Mutating a minibinder against flagellar FliJ

The target is the flagellar protein FliJ from Roseobacteraceae.

Target sequence: MSRAQSDLGQLTRLLQDRAFEQNRRDRDEERRLLDELARIDALRQAAFSETESLADRRLIGADTLWQGWLSRRRGELNRDLARCRVQQEHSLARARLALAQAEATKRLHEQEAAILQHKRLHQEEIRLDALWRLALKDPEV

Starting binder sequence: SSVRRSFRALLRFGRSMRRSFRRVMAASSDDSDSESDAEFEADFDRFYRRAMEIAFRRILRRFGAGADLAEELRPQLEAFLRQ

Here is the predicted structure of the unmutated complex.
């Protein structure tokens, strides 16, 4: 195996590993953002379930402050999620390309190895045949 | 009075909101990102303290509470927020 082929194989494996890890990180971030959105929605539902002090909360404006905070946080998370999903599409495309490149490199390497093996076997056949012919023609006289 | 009644309602609202937040944070069984949780808790605490102070000041202005009553109720708010 040539040094250039070994270096190319190592590089494609490194690029493949890096691309898959980046996509994994993007998916983990999406899960984290969805979990936070679920927490915000749970807090909104808990506020609607509180009936005992609704009139009092409206009187002092505390419910409005709470709903405003929940709404702003939800908006921030939705924007972050949209950016994350765009990044996830990008990193997935990179991972697919890296996989295709690694597969192509592997096939080229296998083809070259097979050609070299056939060449070596053929050369050995020629060499053995020549030695056999020489042995048969060995002059006794 | 209207001030005292509204102040008690503010504390009830504060307890309900703090309880709801704690329940939501405790219900996150598979969320193991402690750094993200700490940031969320800090953001909630900062908002919570600010909102309670704003609502307290609104009560005092709305009902024309004098300095004596404000001085009486402020230590109670501060004690509540330390819980």
């Amino acid at each position: 195996m040539s040094r250039a082929q070994s270096d190319l194989g190592q590089l494609t494996r490194l690029l493949q590993d890096r691309a898959f890890e980046q996509n994994r990180r993007d998916r983990d971030e999406e899960r984290r953002l969805l979990d936070e959105l679920a927490r915000i929605d749970a807090l909104r539902q808990a506020a609607f379930s509180e009936t005992e002090s609704l009139a009092d909360r409206r009187l002092i404006g505390a419910d409005t402050l709470w709903q405003g905070w929940l709404s702003r946080r939800r908006g921030e998370l939705n924007r972050d999620l949209a950016r994350c999903r765009v990044q996830q599409e990008h990193s997935l495309a990179r991972a697919r390309l890296a996989l295709a490149q690694a597969e192509a490199t592997k096939r080229l390497h296998e083809q070259e190895a097979a050609i070299l093996q056939h060449k070596r076997l053929h050369q050995e056949e020629i060499r053995l045949d020549a030695l056999w012919r020489l042995a048969l023609k060995d002059p006794e006289v | 009075s209207s001030v005292r009644r509204s102040f008690r309602a503010l504390l009830r609202f504060g307890r309900s909101m703090r309880r709801s937040f704690r329940r939501v944070m405790a219900a996150s069984s598979d969320d193991s990102d402690s750094e993200s949780d700490a940031e969320f808790e800090a953001d909630f605490d900062r908002f919570y303290r600010r909102a309670m102070e704003i609502a307290f000041r609104r009560i005092l202005r709305r009902f024309g509470a004098g300095a004596d009553l404000a001085e009486e109720l402020r230590p109670q708010l501060e004690a509540f927020l330390r819980q």

All structures and binding changes here are computed predictions rather than measurements.

Trial 1. What does p.Ala9Arg/p.Phe40Met/p.Phe47Ile do to the starting binder? Result: computed binding goes down sharply, with no reliable placement on the target. Binder Phe40 had rested against target Arg39, Ile40 and Trp69, and Phe47 against target Leu65, Trp66 and Trp69. Losing these helix 2 rings may matter, though Arg9 could also contribute.

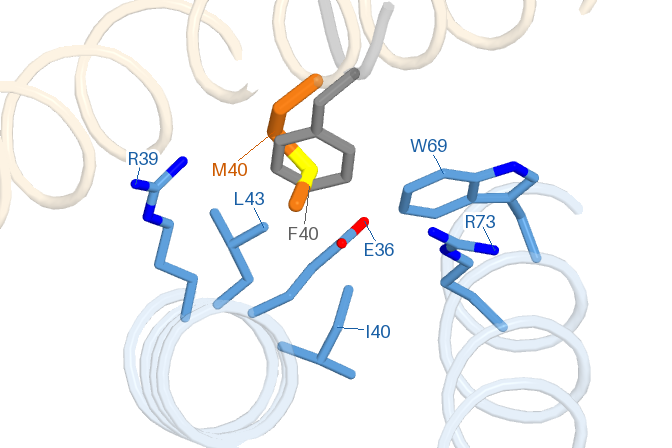
Binder p.Phe40Met near target Arg39, Ile40 and Trp69, with the old side chain gray, the new one orange and target residues blue. The close-ups each come from a single predicted structure, whose polar contacts are dashed; some don't hold up in repeat predictions, and the text doesn't count them.

Trial 2. How does p.Phe44Ser/p.Arg58Gly fare? Result: predicted binding is far weaker, and the complex is uncertain. A small serine probably cannot cover target Trp66 and Trp69 as binder Phe44 did. Arg58 only grazed the target, but glycine could loosen helix 2.

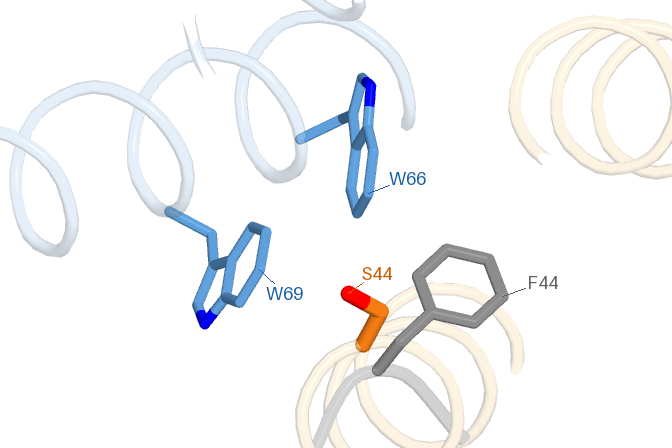
Binder p.Phe44Ser beside target Trp66 and Trp69.

Trial 3. What follows from p.Val24Trp/p.Met25Gln in helix 1? Result: computed binding drops steeply, leaving no trustworthy arrangement. Binder Val24 sat against target Arg39, Ala42 and Leu43, where tryptophan may be too bulky. Met25, which also leaned on that arginine, becomes more polar.

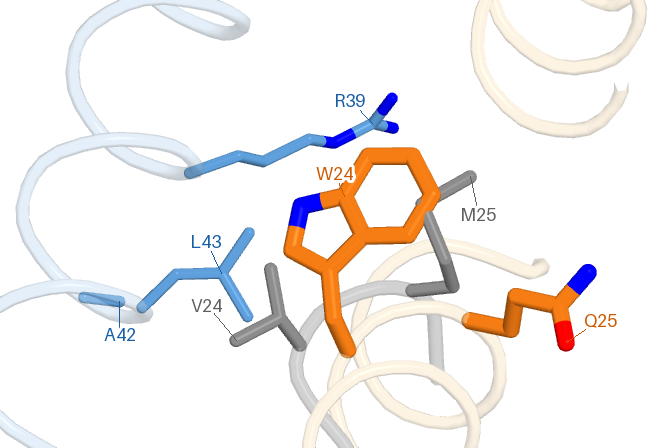
Binder p.Val24Trp/p.Met25Gln, overlaid on the earlier pose, near target Arg39, Ala42 and Leu43.

Trial 4. Where does p.Asp31Ala/p.Phe44Met/p.Arg62Ile lead? Result: predicted binding is plainly weaker, and the binder's position is unclear. Of the three original residues, only Phe44 touched the target consistently. Flexible methionine may be a poor substitute for a flat ring against the target's tryptophans.

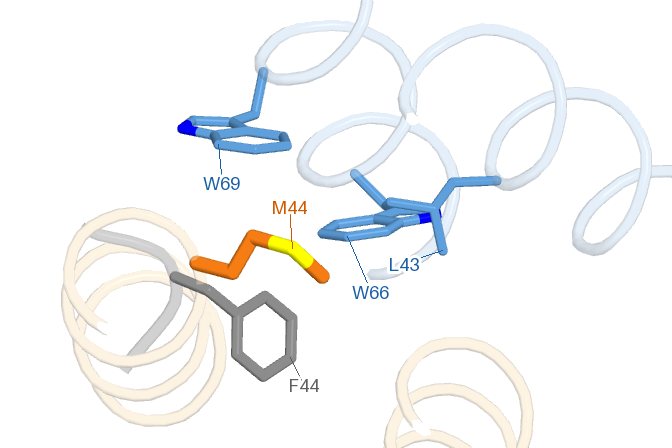
Binder p.Phe44Met near target Leu43, Trp66 and Trp69.

Trial 5. What happens with p.Phe40Glu/p.Asp43Glu? Result: computed binding goes up, and this becomes the working design. Binder Glu40 gives up the ring's contacts with target Ile40 and Trp69 but forms a salt bridge to target Arg39, while binder Asp37 loses its own. The new pairing seems to outweigh repulsion from target Glu36. Binder Glu43 only brushes target Trp69, although its share cannot be separated.

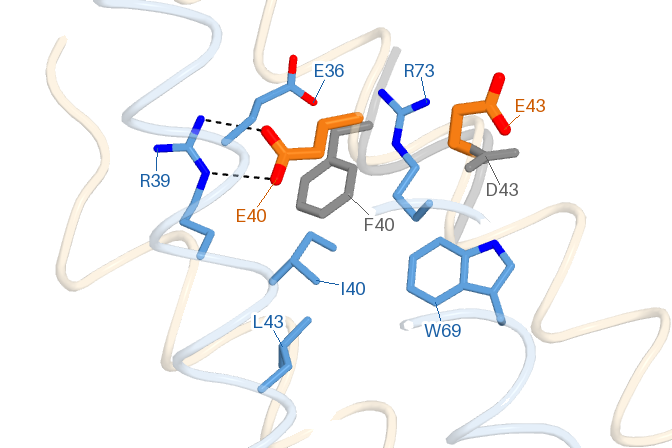
Binder p.Phe40Glu/p.Asp43Glu near target Glu36, Arg39, Trp69 and Arg73.

Trial 6. How does the working design respond to p.Phe47Val/p.Arg58Ser? Result: predicted binding is much weaker, with no dependable placement. Valine is hydrophobic but probably too short to span target Leu65, Trp66 and Trp69 as binder Phe47 does. Shortening Arg58 may add to the loss.

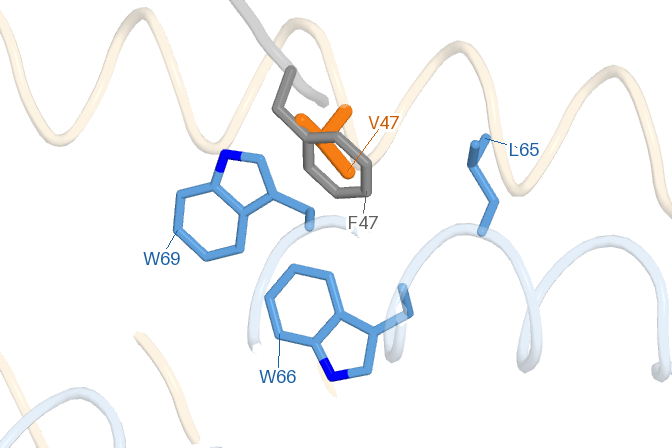
Binder p.Phe47Val facing target Leu65, Trp66 and Trp69.

Trial 7. What comes of p.Ala9Asn/p.Val24Leu/p.Asp37Ala? Result: computed binding falls a long way, and the fit is unresolved. Binder Ala9 lay against target Asp56, and Val24 against target Arg39, Ala42 and Leu43, so larger residues might crowd either spot. Binder Asp37 made only marginal contact.

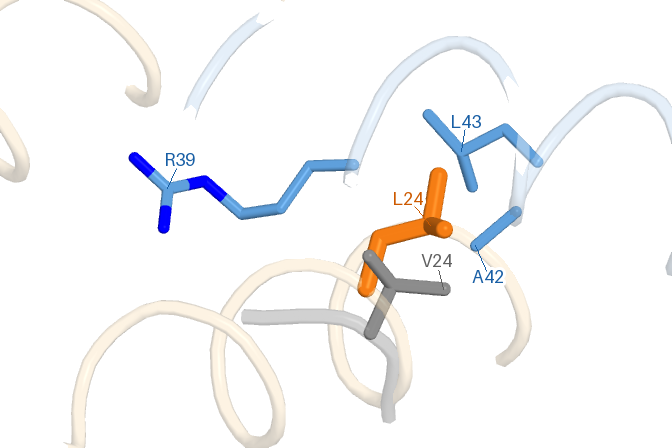
Binder p.Val24Leu, overlaid on the earlier pose, near target Arg39, Ala42 and Leu43.

Trial 8. What is the effect of p.Ser20Phe/p.Glu40His? Result: predicted binding weakens greatly, and no clear arrangement emerges. Histidine lacks the negative charge that paired binder Glu40 with target Arg39. Phenylalanine may also overfill the space where binder Ser20 skimmed target Leu43 and Ala46.

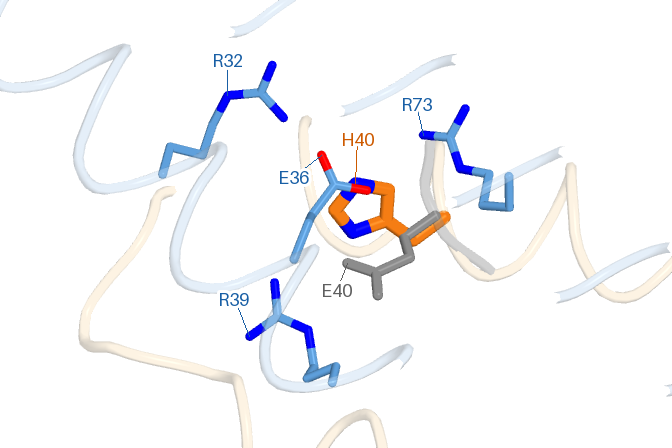
Binder p.Glu40His, overlaid on the earlier pose, near target Glu36 and Arg39.

Trial 9. What does p.Ser20Gln/p.Ala55Val bring? Result: predicted binding is stronger, making this the working design. Binder Gln20 reaches target Ala46, and Val55 settles against target Ile60 and Ala62, where the smaller residues had made glancing contact at most. Fuller packing at either site may explain the gain, despite binder Ala51 easing away from target Leu65.

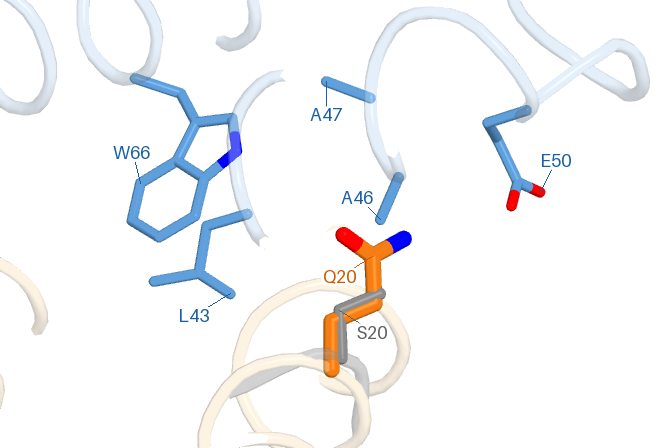
Binder p.Ser20Gln near target Leu43, Ala46 and Ala47.

Trial 10. What about p.Ala9Ser/p.Glu71Ala? Result: computed binding is essentially unchanged, so the working design stays. Binder Ser9, still small, lies against target Asp56, while position 71 in helix 3 makes no lasting target contact in either form.

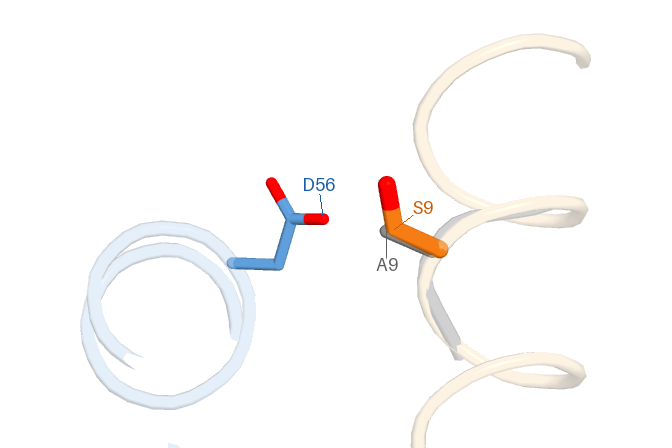
Binder p.Ala9Ser beside target Asp56.

Trial 11. How does p.Ser16Pro/p.Asp37Asn turn out? Result: computed binding goes down heavily, and the complex becomes uncertain. Binder Ser16 only grazed target Glu50 and Arg57, and Asp37 target Arg39. Lost contacts explain little, but proline lacks a backbone amide hydrogen and may disrupt helix 1.

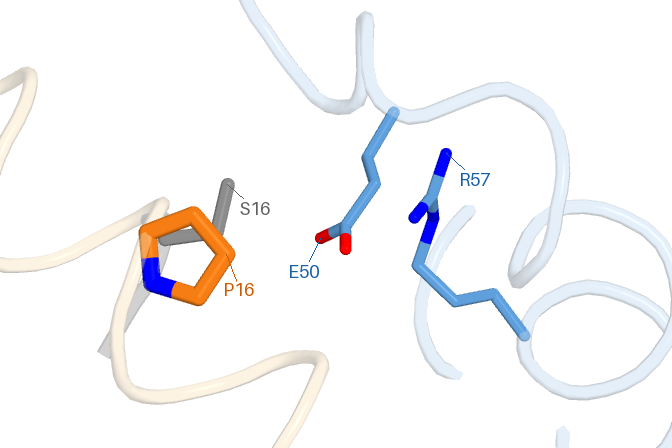
Binder p.Ser16Pro near target Glu50 and Arg57.

Trial 12. What does p.Glu40Gln/p.Val55Ala do? Result: predicted binding is far weaker. Neutral binder Gln40 offers target Arg39 a hydrogen bond in place of a salt bridge, and the return of binder Asp37's bridge apparently does not compensate. Binder Ala55 also loses target Ile60, and binder Phe44 slips off target Trp69, so charge may not be the whole story.

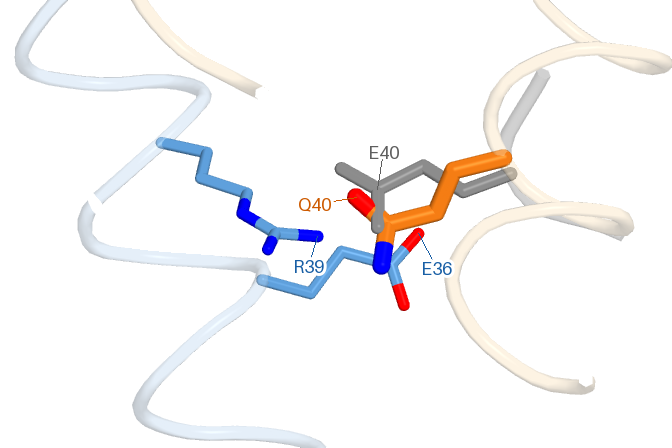
Binder p.Glu40Gln beside target Glu36 and Arg39.

Trial 13. What happens with p.Glu43Ile/p.Ala51Glu? Result: computed binding drops sharply. Binder Ile43 hardly reaches the target, while Glu51 puts a charge against hydrophobic target Leu65. Binder Phe47 loses that leucine and Phe44 loses target Trp69, suggesting that the aromatic packing is disturbed.

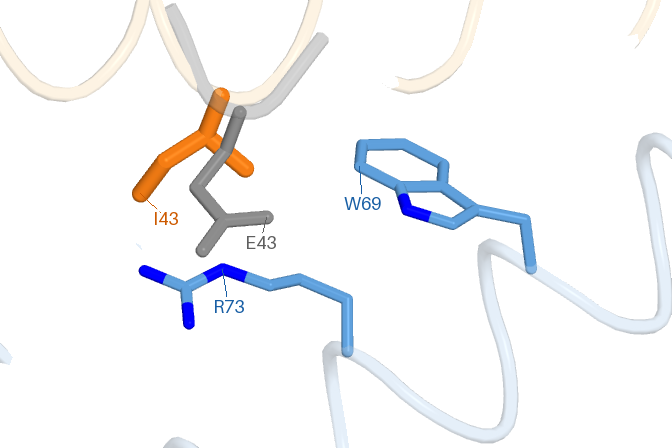
Binder p.Glu43Ile near target Trp69 and Arg73.

Trial 14. Where does p.Met25Ser/p.Glu40Arg/p.Ile59Val take the design? Result: predicted binding is much weaker. Binder Arg40 pairs with target Glu36 but now sets a like charge beside target Arg39, apparently a poor exchange. Binder Ser36 also loses its hydrogen bond to target Arg32, while positions 25 and 59 had little or no contact to lose.

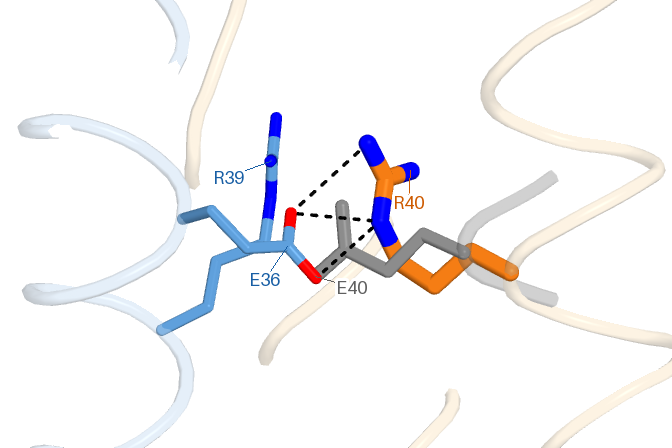
Binder p.Glu40Arg beside target Glu36 and Arg39.

Trial 15. How does p.Ser16Phe/p.Val55Ser/p.Phe80Leu fare? Result: computed binding goes up, and the working design takes all three mutations. Binder Phe16 lays its ring against target Ala46 and Glu50. The binder shifts, bringing Arg12 onto target Glu52, Phe13 onto target Glu50 and Met17 onto target Leu43. Binder Ser55 packs less than valine did and Leu80 stays clear of the target, so Phe16 is the likeliest contributor, though untested alone.

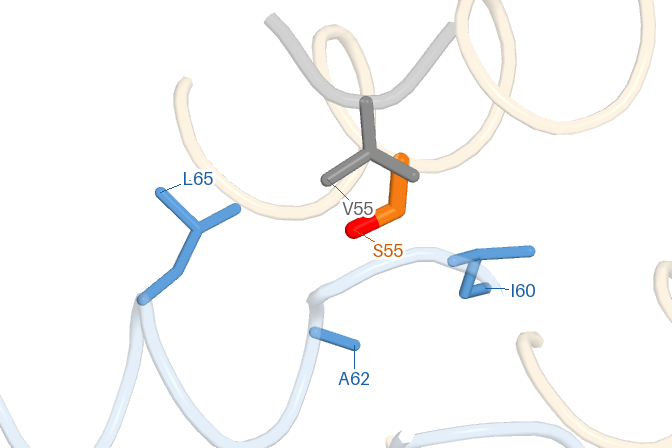
Binder p.Val55Ser near target Ile60, Ala62 and Leu65.

Trial 16. What follows from p.Ala9Leu/p.Phe16Met/p.Tyr48Phe? Result: predicted binding weakens markedly. Binder Leu9 still meets target Asp56, but Met16 keeps only target Glu50, and position 48 loses target Trp66. The binder shifts again, shedding the contacts its Arg12, Phe13 and Met17 had just gained, which hints that the ring at 16 supported them.

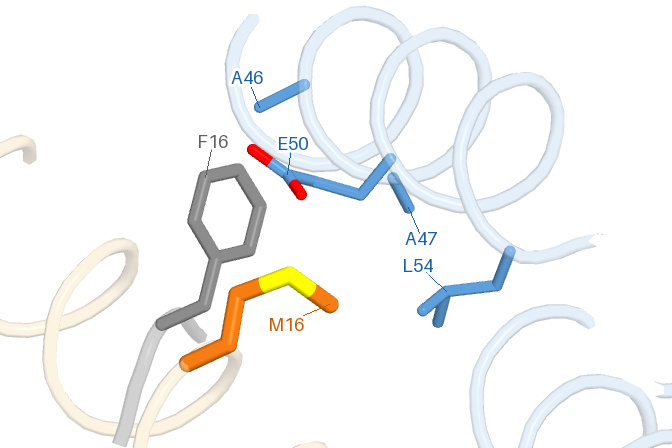
Binder p.Phe16Met near target Ala46 and Glu50.

Trial 17. What comes of p.Ser28Gln/p.Phe47Ile/p.Ile54Met? Result: computed binding goes down steeply. Binder Gln28 preserves the hydrogen bond to target Arg39, but Ile47 holds only target Trp69, losing Leu65 and Trp66. Binder Met54 also loosens from target Leu65, so thinner coverage of this hydrophobic patch is a plausible cause.

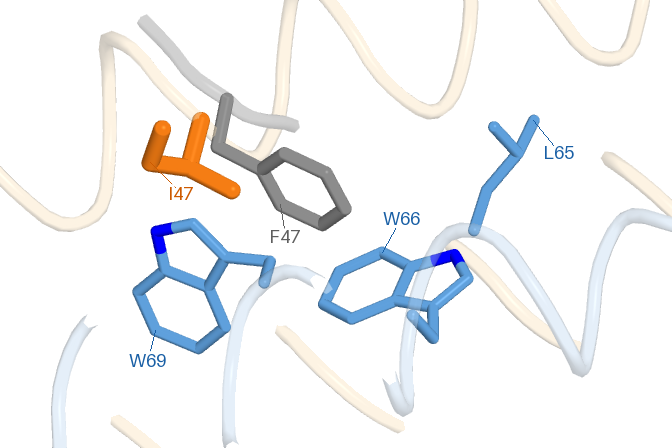
Binder p.Phe47Ile facing target Leu65, Trp66 and Trp69.

Trial 18. What is the effect of p.Val24Leu/p.Phe47Tyr? Result: predicted binding is far weaker, with no reliable placement. Binder Tyr47 keeps a ring but adds a hydroxyl that may not suit the patch at target Leu65, Trp66 and Trp69. Leu24, also present in trial 7, could instead crowd target Arg39.

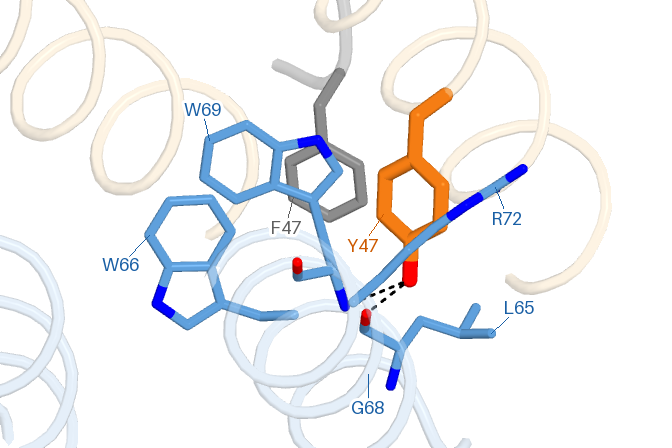
Binder p.Phe47Tyr near target Leu65, Trp66 and Trp69.

The best design comes from trial 15 and carries p.Ser16Phe/p.Ser20Gln/p.Phe40Glu/p.Asp43Glu/p.Ala55Ser/p.Phe80Leu relative to the start. Its predicted binding is far stronger, and its interface is modelled with confidence.

Final binder sequence: SSVRRSFRALLRFGRFMRRQFRRVMAASSDDSDSESDAEEEAEFDRFYRRAMEISFRRILRRFGAGADLAEELRPQLEALLRQ

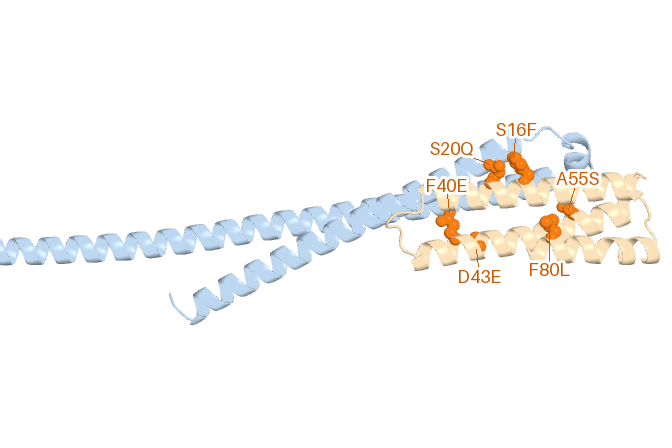
The whole final complex, with the target pale blue, the binder pale orange and side chains that differ from the start as orange spheres.

So what does FliJ want from a binder? The predictions favor phenylalanines at binder positions 44 and 47, backed by Tyr48 and Ile54, covering target Leu65, Trp66 and Trp69. On helix 1, they favor Phe16 and Gln20 over target Ala46, with the retained Phe13, Met17 and Phe21 packing along the target from Leu43 to Trp66. Beside target Arg39, they favor a negative Glu40 and a compact Val24. At the other end, binder Arg5 and Arg12 form salt bridges with target Asp56 and Glu52.

Because mutations came in groups, the warnings are inferences. The predictions argue against replacing the rings at binder positions 16, 44 and 47, putting proline in helix 1, enlarging positions 9 or 24, adding charge at 51, and neutralizing or reversing the charge of Glu40.